Client: The target is the pyrroloquinoline quinone biosynthesis protein PqqD from Gammaproteobacteria: MNYIDSVYEKYSDLTALPCYRKARKDGNFLIVMNDSLEIFYLTGVAKDIVEFIASGLKVGNLYKKLQEEYEVDPTTLKSDLLSFIKEMQWKSILSLKV

The starting minibinder is: SNLSPGARKALMRYAVIQMVLFDKLYEPGDGDLTPEEEDYDVEEDRKMVFNHLMKKFKKHFPGVSDKEFLKMVKKEYKEMNQ

This is the structural model for those sequences.
């Protein structure tokens, strides 16, 4: 098992949940405001992921949804997903729960 | 601060974009993923977001009052539409 796969396995059973203060669809964008009153606009895959996790979704199930949508090798997809989750946590748009 | 004129312009454009996004985020109707009570005060929330932007960027505009900053944002908005 490579390094990315082993790090990913620590995340796969965690549940991703939105933690933004306010969010609204606007055409092809999702507009979100975090608790620090910073407003972001999301489109493409970022918008879709945030909408997918609206009621909570295990990271492993999110990975499977993305695997169906994209032709990318598993290790690259895991790496990209972990990076995206880290970015969204840093922006206070999503949180991870046990 | 000794920010370049280009960097100061970029900060003003960011502030304009934040307030435009606020107005879109607070539009009534379908698409709201975070339904709110109908008695919230949009103008108070708008002031809160604007004051946050002032607090974040005021160090780059020394001697600028809240009213002066709002004038600068409005001016930049007009320039972006030309």
């Amino acid at each position: 098992m490579n390094y990315i796969d082993s790090v990913y396995e620590k995340y796969s059973d965690l549940t991703a949940l939105p933690c933004y203060r306010k969010a609204r669809k606007d055409g092809n964008f999702l507009i979100v405001m975090n608790d620090s009153l910073e407003i972001f606009y999301l489109t493409g895959v970022a918008k879709d992921i945030v909408e997918f996790i609206a009621s909570g979704l295990k990271v492993g199930n999110l990975y499977k949804k993305l695997q169906e949508e994209y032709e990318v090798d598993p290790t690259t997809l895991k790496s990209d997903l972990l990076s995206f989750i880290k970015e969204m946590q840093w922006k206070s748009i999503l949180s991870l729960k046990v | 601060s000794n920010l370049s004129p280009g960097a100061r312009k970029a900060l003003m454009r960011y502030a304009v974009i934040q307030m435009v996004l606020f107005d879109k985020l607070y539009e009534p109707g379908d698409g709201d993923l975070t339904p709110e009570e109908e008695d919230y005060d949009v103008e108070e929330d708008r002031k809160m977001v604007f004051n946050h932007l002032m607090k974040k960027f005021k160090k780059h505009f020394p001697g600028v009052s809240d009213k002066e900053f709002l004038k600068m944002v409005k001016k930049e908005y007009k320039e972006m539409n030309q």

How does it sit?

Consultant: The structures and binding outcomes here all come from computation, with nothing measured. The binder's first helix lies across target strand residues Ile31, Met33, Ile39 and Tyr41. The following loop hydrogen-bonds along target Ala23 to Lys25, and the second helix rests against target Leu37.

Client: What does Leu33→His do? Binder Leu33 makes a backbone hydrogen bond with target Ala23 and packs against Ala23 and Leu30.

Consultant: The mutant ranks lower than the starting design, our reference. Histidine keeps those contacts and adds target Lys25, while binder Thr34 leaves target Tyr20. A polar ring may suit this hydrophobic patch poorly.

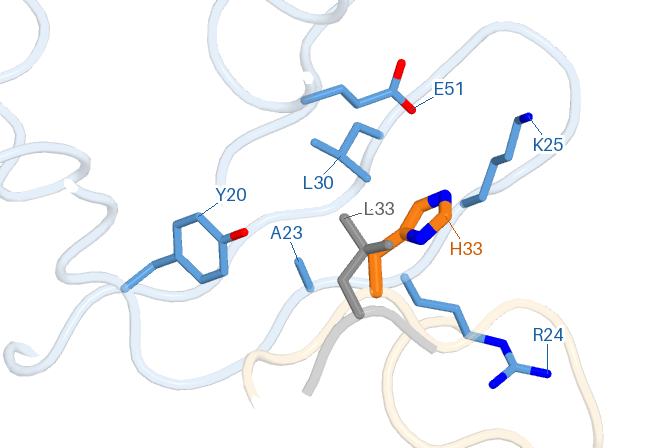
Leu33→His near target Ala23, Lys25 and Leu30, with the old side chain gray, the new one orange and target residues blue. Throughout, dashed lines are the polar contacts of just the one model drawn; the discussion ignores those that don't recur across predictions.

Client: And Leu33→Val, at that same spot?

Consultant: It is predicted to be tolerated, with no real gain. Valine keeps Ala23 and trades Leu30 for Lys25. The Thr34 contact with Tyr20 goes here too, so that loss alone probably doesn't explain the histidine result.

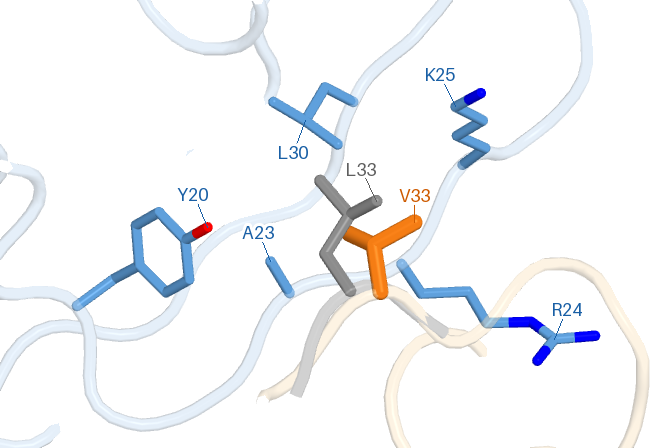
Leu33→Val beside target Ala23, Lys25 and Leu30.

Client: What about Met19→Val? This first-helix methionine has no lasting contact with the target.

Consultant: Predicted affinity rises, and the mutant becomes the reference. Valine makes no lasting contact either. Binder Val49 gains target Met33, while binder Phe22, Leu25 and Tyr26 each give up some packing. The helices may settle differently, but the contacts don't explain the gain.

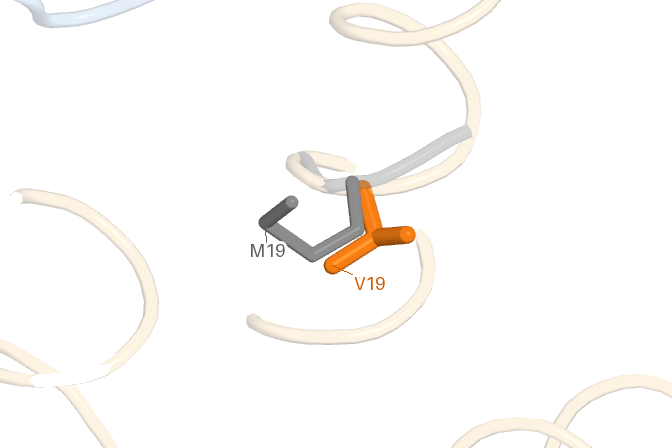
Met19→Val, with no target residue near enough to draw.

Client: How does Lys24→Glu fare? Binder Lys24, in the first helix, forms a salt bridge with target Asp26 and leans on Ile31.

Consultant: The modelled interface deteriorates sharply. Glutamate loses both contacts and only grazes target Arg24, and binder Asp30 loses its backbone bond to that arginine. An attraction to Asp26 has probably become a repulsion.

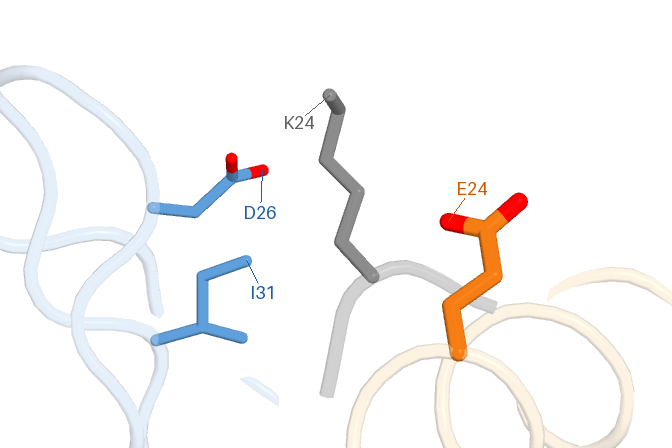
Lys24→Glu with target Asp26 and Ile31.

Client: What happens with Val49→Asp? That second-helix valine sits against target Met33.

Consultant: It ranks lower. Aspartate still touches Met33 and forms a salt bridge with target Arg21, but binder Asp45 loses its own bridge to Arg21. The ion pair merely moves, and putting a charge beside methionine is probably costly.

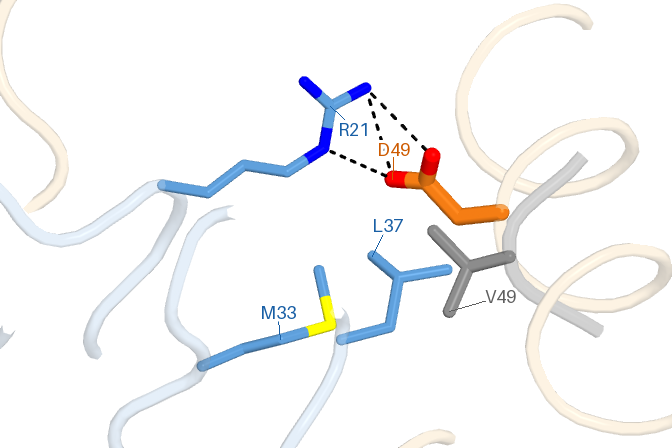
Val49→Asp among target Arg21, Met33 and Leu37.

Client: Take Phe22→Tyr + Lys24→Asn + Leu25→Gly. In the reference, Phe22 brushes target Ile39, Lys24 holds Asp26 and Ile31, and Leu25 nestles among Lys22, Ala23, Ile31 and Met33.

Consultant: This mutant ranks far lower, and no reliable placement on the target emerges. Losing both the lysine's charge and the leucine's hydrophobic bulk is a plausible cause, and glycine can weaken a helix, but no single replacement can be blamed.

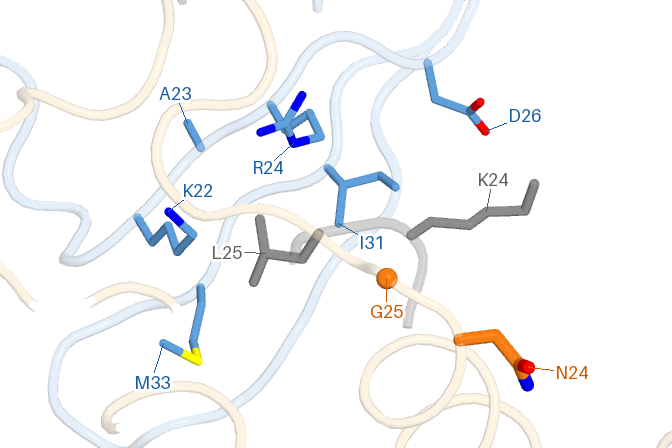
Leu25→Gly and Lys24→Asn, laid onto the reference pose, near target Lys22, Asp26, Ile31 and Met33.

Client: And Asp45→Glu, where the second-helix aspartate pairs with target Arg21?

Consultant: The ranking is essentially unchanged. Glutamate only skims target Arg21, Lys22 and Met33, and binder Leu21 shifts from target Ile31 to Phe40. The salt bridge appears dispensable.

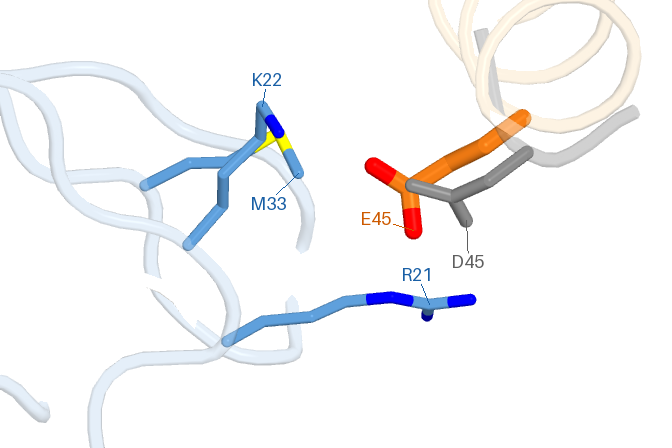
Asp45→Glu near target Arg21, Lys22 and Met33.

Client: What of Tyr26→Thr? The tyrosine ends the first helix and lies against target Lys22.

Consultant: That replacement is predicted to be damaging. Threonine still touches Lys22, but binder Val49 loses target Met33, while Phe22 and Leu25 gain packing. The broad ring may cover the lysine better or support the neighbouring side chains.

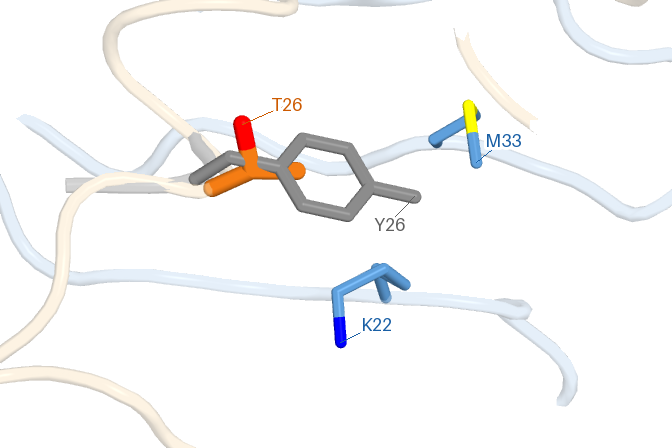
Tyr26→Thr with target Lys22 and Met33.

Client: How about Val49→Ile, again at the valine touching target Met33?

Consultant: Predicted affinity falls, although isoleucine keeps Met33 and also reaches target Arg21 and Leu37. Extra contacts need not mean a better fit. Together with the aspartate result, this suggests a preference for a small nonpolar residue.

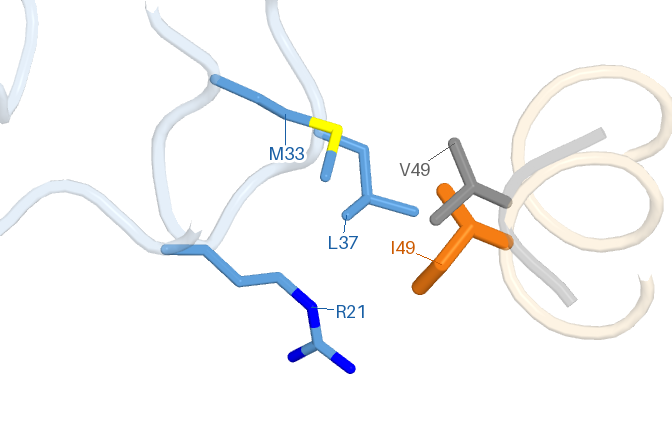
Val49→Ile among target Arg21, Met33 and Leu37.

Client: And Met48→Leu? In the reference, this second-helix methionine makes only glancing contact with target Arg21 and Leu37.

Consultant: The mutant ranks level with the reference. Leucine touches the same residues just as lightly, so either hydrophobic side chain seems to serve.

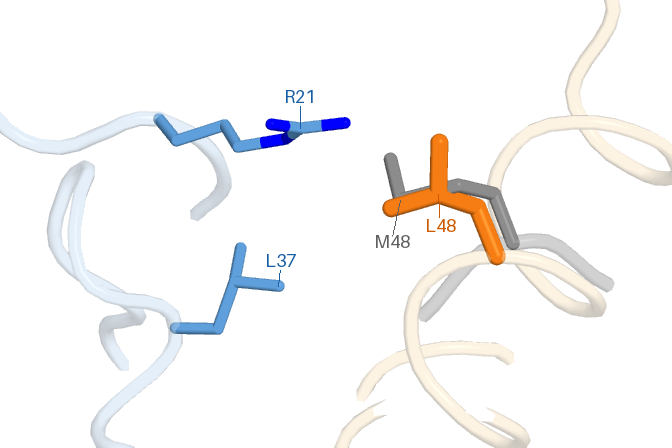
Met48→Leu near target Arg21 and Leu37.

Client: What does Asp45→Tyr do to the position paired with target Arg21?

Consultant: The modelled interface deteriorates. Tyrosine hydrogen-bonds to Arg21, and some packing appears elsewhere. Since glutamate gives up the salt bridge harmlessly, the likelier problem is the ring's bulk or the missing negative charge near basic target residues.

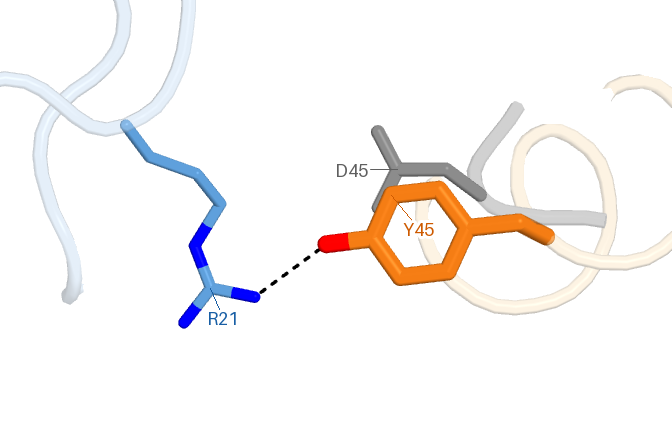
Asp45→Tyr beside target Arg21.

Client: Consider Glu27→Gln + Gly31→Asp + Asp45→Glu. In the loop, the Glu27 backbone bonds to target Arg24 and the Gly31 backbone to Lys25, while Asp45 pairs with Arg21.

Consultant: Together they are predicted to be tolerated, without benefit. Both backbone bonds survive, Asp31 adds packing on Lys25, and Glu45 hardly reaches Arg21. Binder Asp30 loses its bond to Arg24, and Leu21 leaves target Ile31. Gains and losses may cancel.

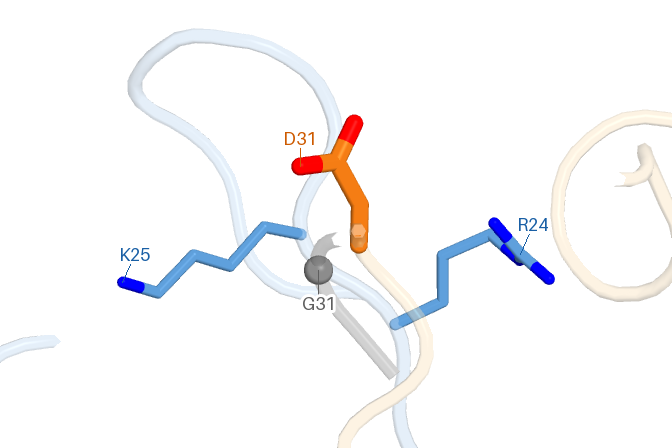
Gly31→Asp next to target Arg24 and Lys25.

Client: What about Glu27→Ala alone, at that backbone contact with target Arg24?

Consultant: Predicted affinity holds steady. Alanine keeps the bond, which needs no particular side chain, and binder Leu21 moves from target Ile31 to Phe40. The glutamate's charge seems to add little.

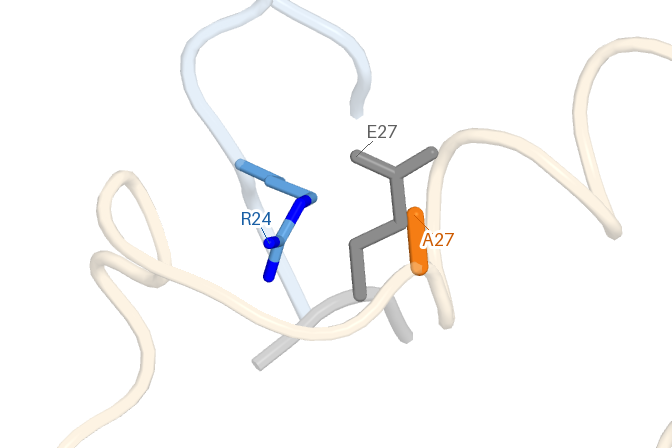
Glu27→Ala beside target Arg24.

Client: And Gly31→Val, where the glycine's backbone bonds to that of target Lys25?

Consultant: It ranks about the same. Valine loses the hydrogen bond but rests against Lys25, which may compensate.

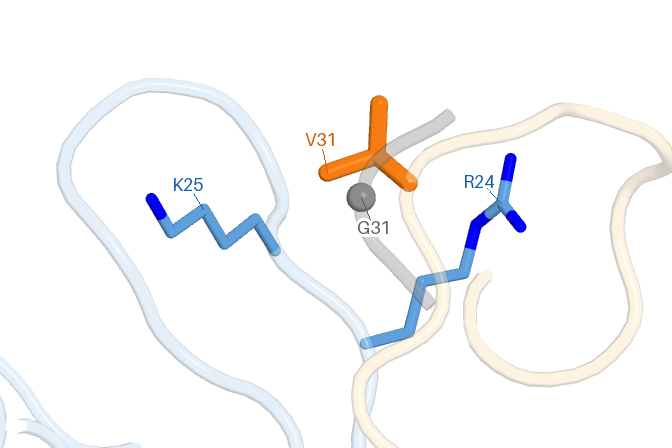
Gly31→Val next to target Arg24 and Lys25.

Client: How does Glu27→Ala + Leu33→Met + Asp39→Gly fare? Glu27 bonds to target Arg24, Leu33 bonds to and packs against Ala23, and Asp39 is a loop residue with no stable target contact.

Consultant: The combination is predicted to be advantageous and becomes the reference, keeping Val19. The backbone bonds persist, the binder's new Met33 extends to target Lys25 and Glu51, and Gly39 has no stable contact either. Binder Leu21 trades Ile31 for Phe40, Leu25 gains Ile39, and Met48 settles onto Leu37. Methionine's flexible reach may help. Ala27 is neutral alone, but the other two are never separated, so the credit stays shared.

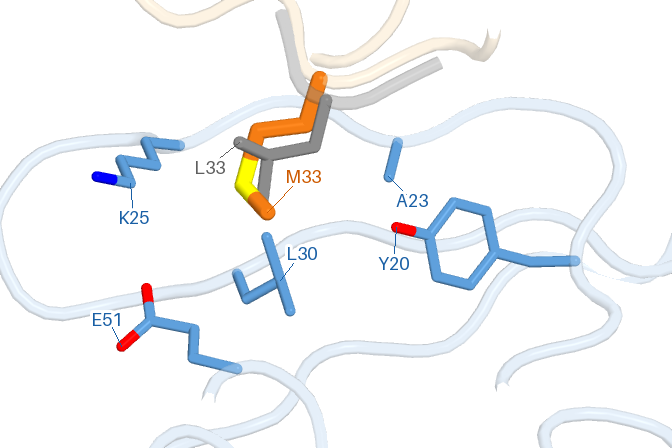
Leu33→Met among target Ala23, Lys25, Leu30 and Glu51.

Client: What about Leu25→Phe? The leucine now touches target Lys22, Ala23, Ile31, Met33 and Ile39, and its backbone bonds to Arg24.

Consultant: Predicted affinity falls steeply. Phenylalanine keeps most of these contacts but trades Ile39 for packing on Arg24. Despite new contacts elsewhere, binder Lys24 loses Ile31, Tyr26 loses Lys22, and Gly29 loses its bond to Arg24. The ring is probably too large for the hollow and displaces its neighbours.

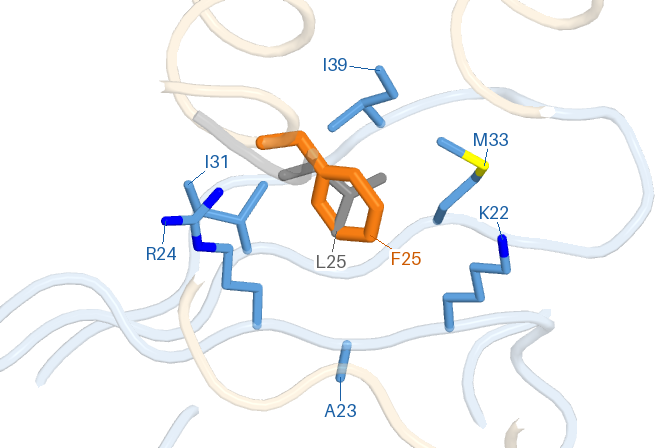
Leu25→Phe among target Lys22, Ala23, Arg24, Ile31, Met33 and Ile39.

Client: Which design is best overall?

Consultant: The one carrying Met19→Val + Glu27→Ala + Leu33→Met + Asp39→Gly. It ranks far higher than the start, and its interface is predicted with confidence.

Its sequence is: SNLSPGARKALMRYAVIQVVLFDKLYAPGDGDMTPEEEGYDVEEDRKMVFNHLMKKFKKHFPGVSDKEFLKMVKKEYKEMNQ

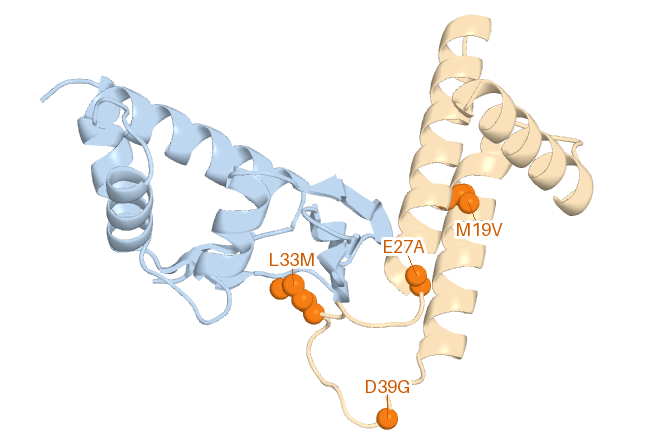
The final complex, with the target pale blue, the binder pale orange and the changed side chains as orange spheres.

Client: So what does this target want from a binder?

Consultant: The predictions favor leucine at binder position 25, fitted against target Ile31, Met33 and Ile39, with a positive Lys24 facing target Asp26 and the broad Tyr26 over target Lys22. Binder Gln18 and Leu21 also contact target Ile39, though neither is varied.

The loop holds target Ala23 to Lys25 largely through backbone bonds, so binder positions 27 and 31 accept varied side chains, while position 33 favors a nonpolar one, methionine in the best design. In the second helix, the predictions favor valine at 49, methionine or leucine at 48, and an acidic residue at 45. Away from the target, valine is preferred to methionine at 19.

They argue against a negative charge at binder position 24, a bulky ring at 25 or 45, threonine at 26, histidine at 33, and aspartate or isoleucine at 49.